The target is an acylphosphatase from Propionibacterium sp. oral taxon 192.

Target sequence: MGEVRGVRVLVGGRVQGVGFRWSTLHRAEALGLTGWVRNLPDGHVEVLAHGEAAVIDAFVEWLREGPRWAQVRELRVYAVPHDPGLIGFTVR

Starting nanobody, numbered sequentially along the chain: QVQLVESGGGLVQPGGSLRLSCVDSRSNISNNNPNWYRQAPGKERELVAALTVSGRTRYADSVKGRFTISRDNAKNTVYLQMRDLKPEDTAVYYCNLIDLPTLRRLPWGQGTQVTVSS

In silico complex, binder last:
Amino acid sequence: MGEVRGVRVLVGGRVQGVGFRWSTLHRAEALGLTGWVRNLPDGHVEVLAHGEAAVIDAFVEWLREGPRWAQVRELRVYAVPHDPGLIGFTVR
Amino acid sequence: QVQLVESGGGLVQPGGSLRLSCVDSRSNISNNNPNWYRQAPGKERELVAALTVSGRTRYADSVKGRFTISRDNAKNTVYLQMRDLKPEDTAVYYCNLIDLPTLRRLPWGQGTQVTVSS
């Protein structure tokens, strides 16, 4: 389908305690992405995702909006190497 | 139901240009991430170009600098401008959309054939 790409995304704002991780899991599963999402102690949500580049682009656009109840004020995207050891998508 | 309709393909000599178009009367493309893919005989479908709703673009290395993806939201149309075409660009070209609200691909269209031969 296309080149595989990995991203690490830091999501800031009112993003913890609003169902962000679970919404992210459901979207990533629907897209067939691998990786994980977790809350960080500083209030950010951290997402690691791998998949086809066009799908990752769409997923990042979705993260900019976030689920309802979230207020995404900051989104930082970093390219990361593909990790073939990641299977499925999980909440950490 | 009406599917994505690609057009603008044809036979062209190496070094030539074509502009492909893609229309879907059922979708508002302003909420979609448009993509162009191609598939040569016996090969898997590969991403050629992608455009996000925020305006960022992505291109396969083999076409970077030669192809340009764009859209005209008023005409609900996605374009792929191809310049400096090479025999290895010969393929059926498909557009596709990823719907941002649902994160689902729309069904594939029939594609448009591009043939580059001397």

Nothing here is measured in a lab: every structure and outcome is a computed prediction.

Q: What would you expect from L103K? The binder's L103, in CDR3, rests against the target's R27, L31, A58 and W62.

A: Expect weaker binding than the parent, the best design so far. The model cannot place the variant reliably, probably because lysine brings charge into a largely greasy patch beside an arginine.

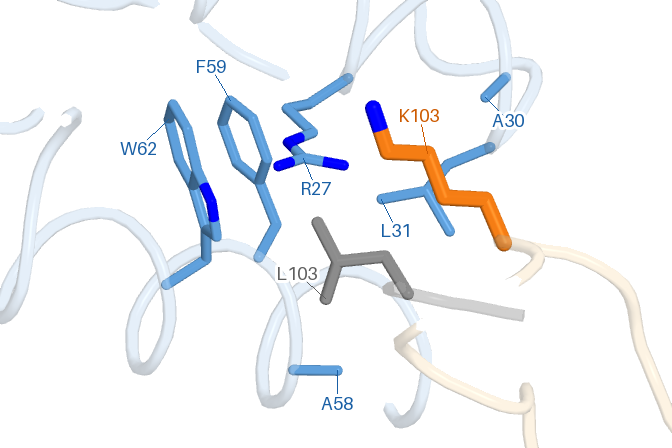
L103K amid target R27, L31, A58 and W62, overlaid on the parent's pose, with the old side chain gray, the new orange and target residues blue. Here and below, any dashes link polar atoms that lie close in one sampled model; only those that persist from model to model count as bonds in the text.

Q: True or false: A50W with I98H strengthens predicted binding. A50, in CDR2, grazes target A54 and D57, while I98, in CDR3, lies against A54, V55 and A58.

A: False; predicted binding weakens, and no convincing pose emerges. Tryptophan may be too bulky, or histidine too polar for that hydrophobic surface.

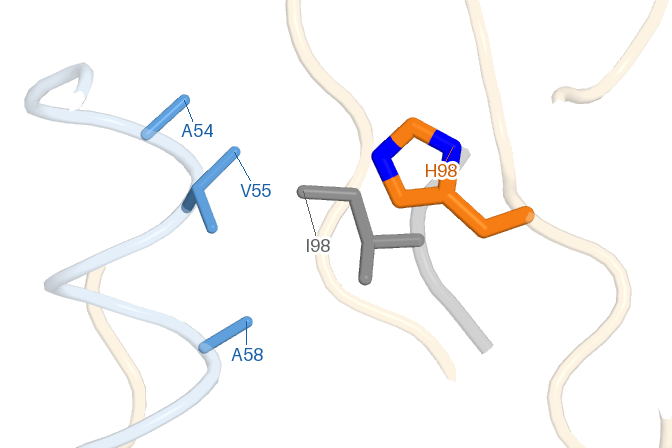
I98H by target A54, V55 and A58, overlaid on the parent's pose.

Q: Does I98K with P101S undermine what the parent does well? I98 covers target A54, V55 and A58, and neighboring CDR3 residue P101 brushes R27.

A: Yes, predicted binding falls and the pose becomes uncertain. Burying lysine's charge is a plausible cost, though losing proline's stiffness could also matter.

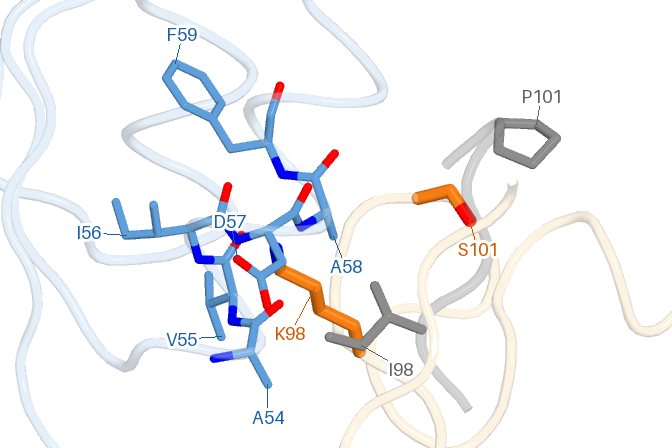
I98K and P101S with target A54, V55 and A58, overlaid on the parent's pose.

Q: What would you expect from T52Y with R56W in CDR2? T52 touches target D57 and E61, and R56 sits near the like-charged target R64.

A: Expect weaker binding, with no dependable pose. Two large rings may crowd the interface, outweighing any relief from charge repulsion.

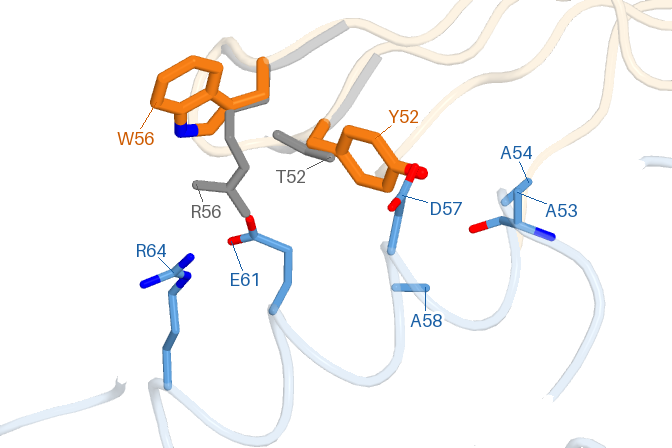
T52Y and R56W by target D57, E61 and R64, overlaid on the parent's pose.

Q: True or false: L100K strengthens predicted binding. This CDR3 leucine leans on target E61.

A: False; modelled binding weakens and the placement is unreliable. Lysine seems a natural partner for glutamate, but opposite charge alone is apparently not enough here.

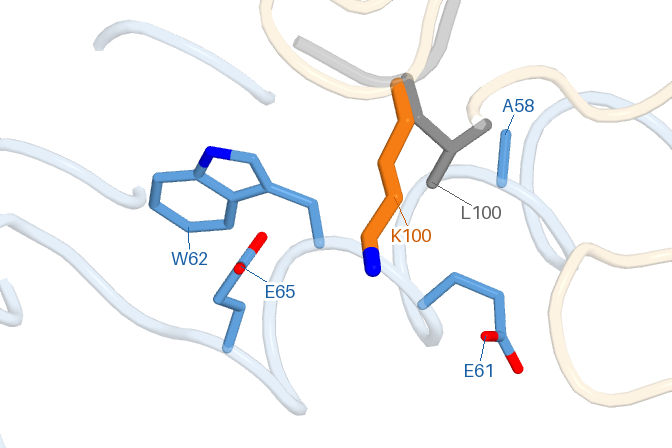
L100K near target E61, W62 and E65.

Q: Does R58N undermine the parent? This CDR2 arginine forms a salt bridge with target D57 and touches A53 and the like-charged R5.

A: Yes, predicted binding drops, leaving no settled pose. Asparagine is short and neutral, and the salt bridge is probably worth more than escaping the target's R5.

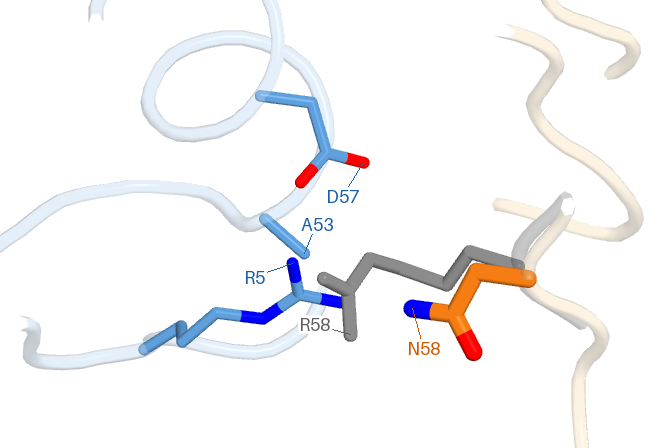
R58N near target R5, A53 and D57.

Q: What would you expect from V53T in CDR2, where the valine presses against target E61?

A: Expect weaker binding; the model finds no firm pose. Threonine keeps valine's shape but swaps a methyl for a hydroxyl, suggesting that nonpolar character matters here.

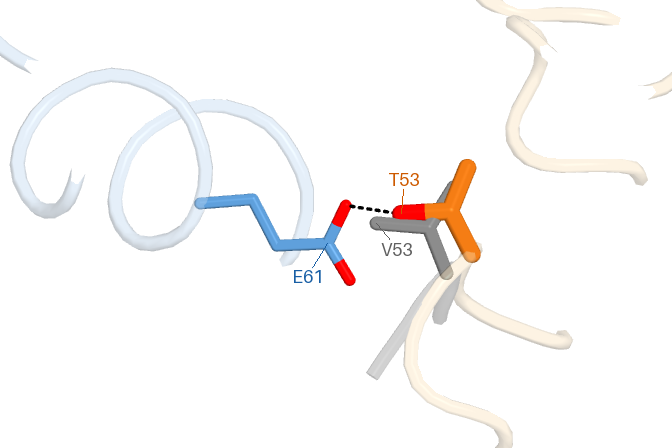
V53T beside target E61.

Q: True or false: N33D with L100V strengthens predicted binding. N33, in CDR1, skims target D57, A58 and E61, and L100 touches E61.

A: False; computed binding weakens, with the docking in doubt. Aspartate may repel the target's two acids, or valine may fall short of the surface.

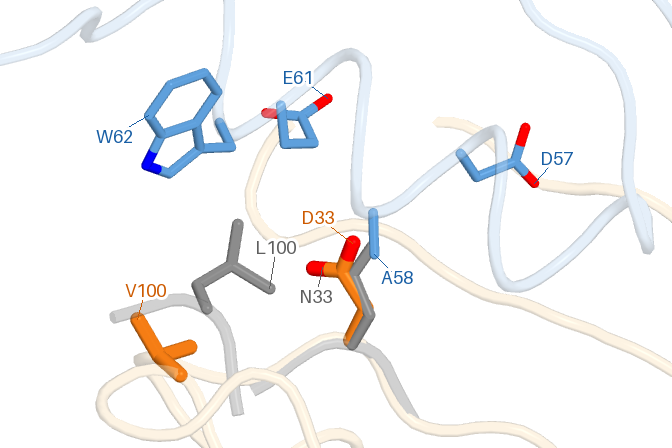
N33D and L100V by target D57, A58 and E61, overlaid on the parent's pose.

Q: Does N35D undermine the parent? This CDR1 asparagine only just reaches target A54.

A: Yes, predicted binding declines and no clear pose forms. So light a contact explains little, though added negative charge may suit this acidic face poorly.

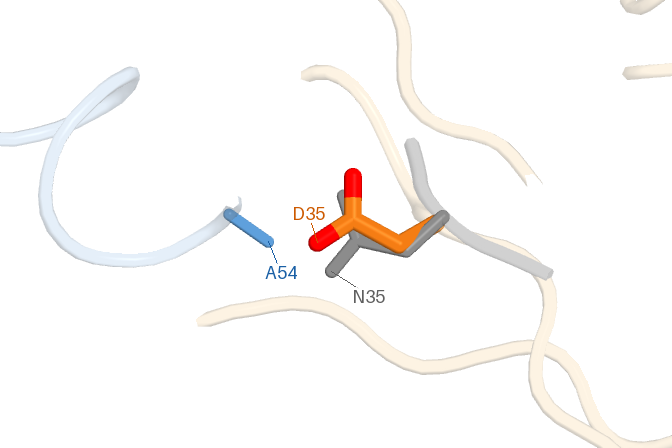
N35D near target A54, overlaid on the parent's pose.

Q: What would you expect from L103I, where leucine nestles among target R27, L31, A58 and W62?

A: Expect weaker binding, without a trustworthy pose. Isoleucine is just as greasy but branches closer to the backbone, so shape probably matters too.

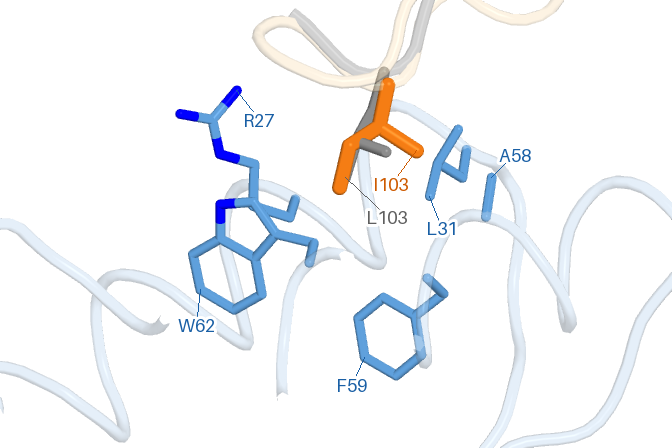
L103I amid target R27, L31, A58 and W62.

Q: True or false: V53I with L103Y strengthens predicted binding. V53 meets target E61, and L103 occupies the patch around L31 and W62.

A: False; predicted binding weakens and the pose is unresolved. Tyrosine's rigid ring may not fit, though isoleucine's extra bulk could share the blame.

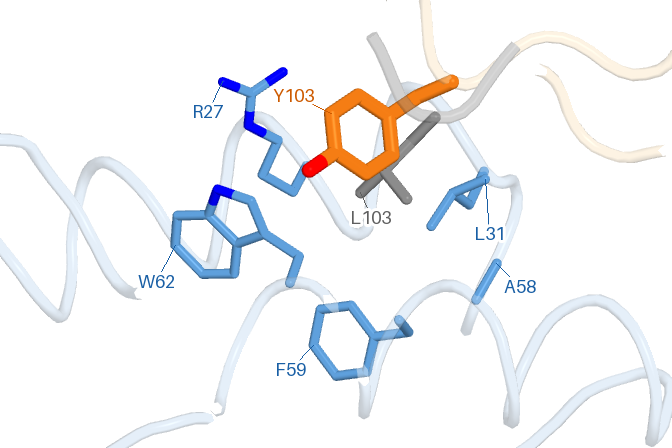
L103Y amid target R27, L31, A58 and W62.

Q: Does L100H undermine the parent? The leucine it replaces rests on target E61.

A: No, it builds on it: predicted binding is far stronger, and this becomes the parent. H100 keeps the contact with target E61, adds W62 and hydrogen-bonds to E65. Its compact ring can pack and bond at once, which likely sets it apart from leucine, valine and lysine.

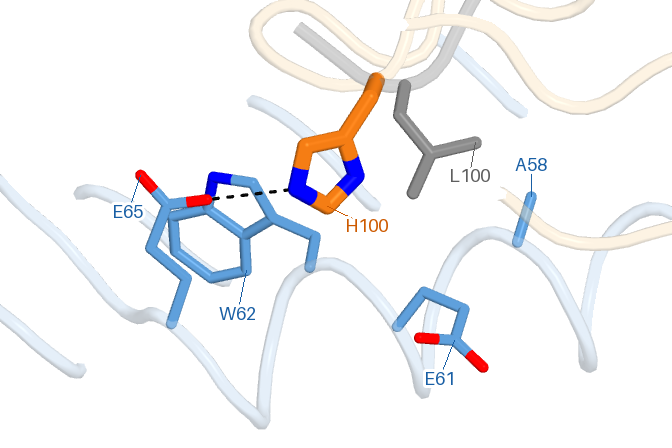
L100H near target E61, W62 and E65.

Q: What would you expect from N33Q? In the new parent, N33 lies against target A58.

A: Expect stronger binding, and the edit carries forward. Q33 still touches target A58 and now hydrogen-bonds to the backbone of A54 and A58, although the binder's T52 loses contact with D57. One extra carbon probably brings the amide within reach of the helix.

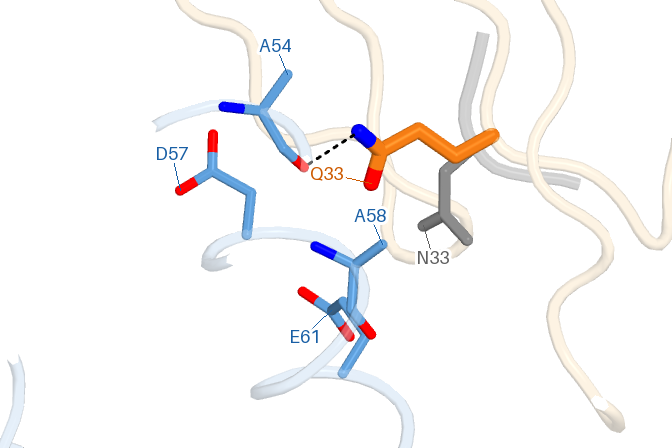
N33Q near target A54, D57, A58 and E61.

Q: True or false: P101A with L103M strengthens predicted binding. P101's backbone now hydrogen-bonds to target R27, and L103 touches R27, L31, A58, F59 and W62.

A: True, predicted binding improves, and both edits join the parent. A101 retains the backbone bond, and M103 keeps those target contacts except F59, so contacts do not explain the gain. Flexible, nonpolar methionine may settle in more comfortably, or alanine may relax the loop; neither can be credited alone.

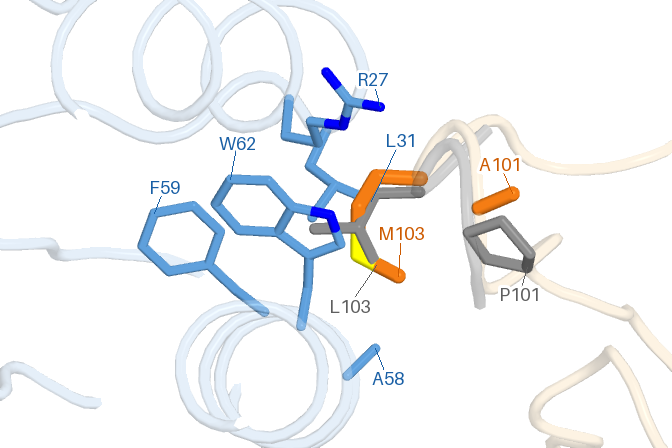
P101A and L103M with target R27, L31, A58 and W62.

Q: Does T52D with R56V undermine the parent? T52 now touches and hydrogen-bonds to target E61, which R56 only grazes.

A: Yes, predicted binding is far weaker, with no credible pose. Aspartate probably repels the target's E61 where threonine bonded to it, and losing arginine's positive charge could compound that.

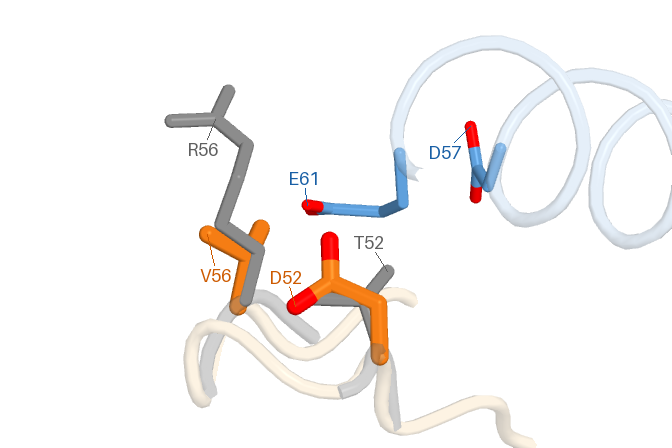
T52D and R56V by target D57 and E61, overlaid on the parent's pose.

Q: What would you expect from H100R? The histidine sits against target E61 and W62 and hydrogen-bonds to E65.

A: Expect far weaker binding. R100 makes only glancing contact with target W62 and E65. The binder's T52 and V53 lose a hydrogen bond and a contact with E61, and I98 leaves L31; new links from S54 to E61 and R58 to R5 do not compensate. As with lysine, a long, charged chain seems a poor substitute for the ring.

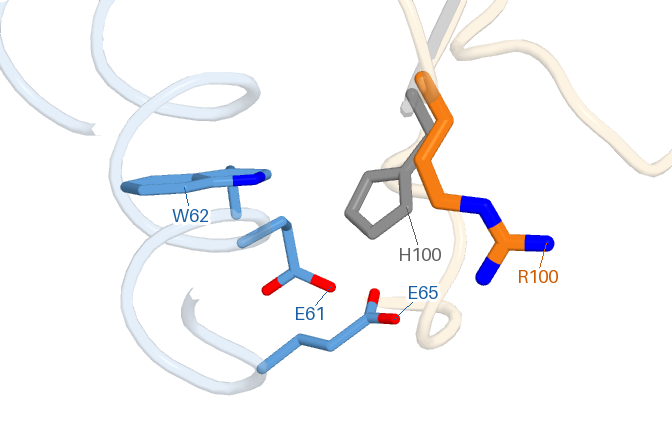
H100R near target E61, W62 and E65.

Q: True or false: Q33N with V53I strengthens predicted binding. Q33 touches target A58 and bonds to the backbone of A54 and A58, while V53 touches E61.

A: False; predicted binding weakens, so the parent stays. N33 still touches target A58 but loses both hydrogen bonds, I53 still meets E61, and T52 regains D57. The shorter amide is the likely cause, given the earlier gain from N33Q alone, though isoleucine may contribute.

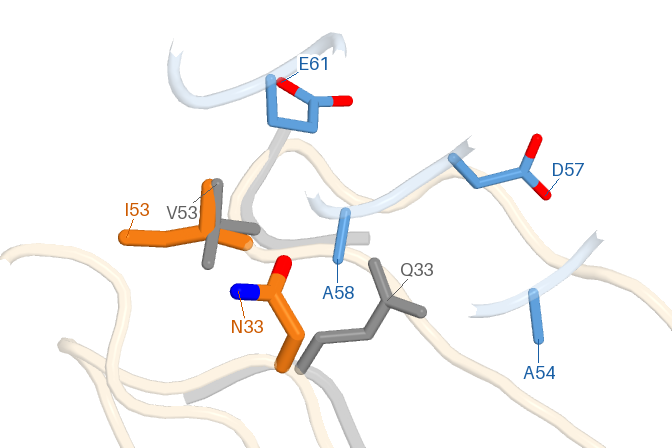
Q33N and V53I with target A54, A58 and E61.

The best design carries N33Q, L100H, P101A and L103M, and is predicted to bind far better than the start, with a confidently modelled interface.

Final sequence: QVQLVESGGGLVQPGGSLRLSCVDSRSNISNNQPNWYRQAPGKERELVAALTVSGRTRYADSVKGRFTISRDNAKNTVYLQMRDLKPEDTAVYYCNLIDHATMRRLPWGQGTQVTVSS

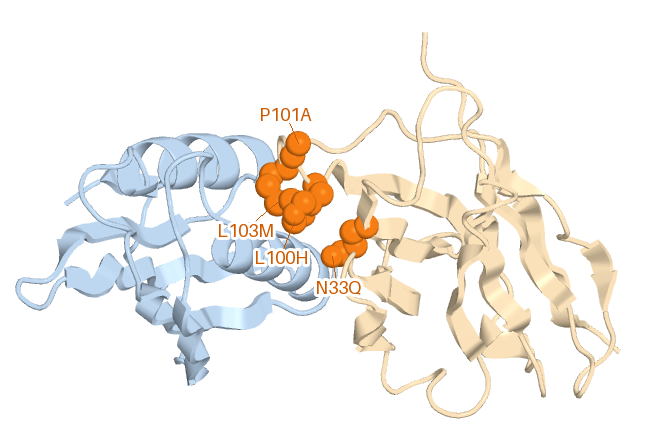
The final complex, with the target pale blue, the binder pale orange and changed side chains as orange spheres.

The predictions favor a binder that covers the target's helix from A53 to E65 and reaches across to R27 and L31. The clearest preferences are histidine at binder position 100, packing against target W62 and bonding to E65, and glutamine at 33, reaching the helix backbone. The greasy patch around target L31 and A58 suits nonpolar I98 and M103, with methionine tested only alongside A101, whose backbone bonds to R27.

Around the target's acids, the predictions favor keeping the binder's T52, V53 and S54 against E61, and its R58 salt bridge to D57. Binder Y37 and R105 with target E52, L47 with A54, and R45 with M1 complete the modelled interface, though no round tests them.

They disfavor lysine or arginine at binder position 100, lysine or isoleucine at 103, threonine at 53, asparagine at 58 and aspartate at 35. Paired edits also suggest avoiding acids at 33 and 52, polar residues at 98, and large aromatic rings at 50, 52, 56 and 103.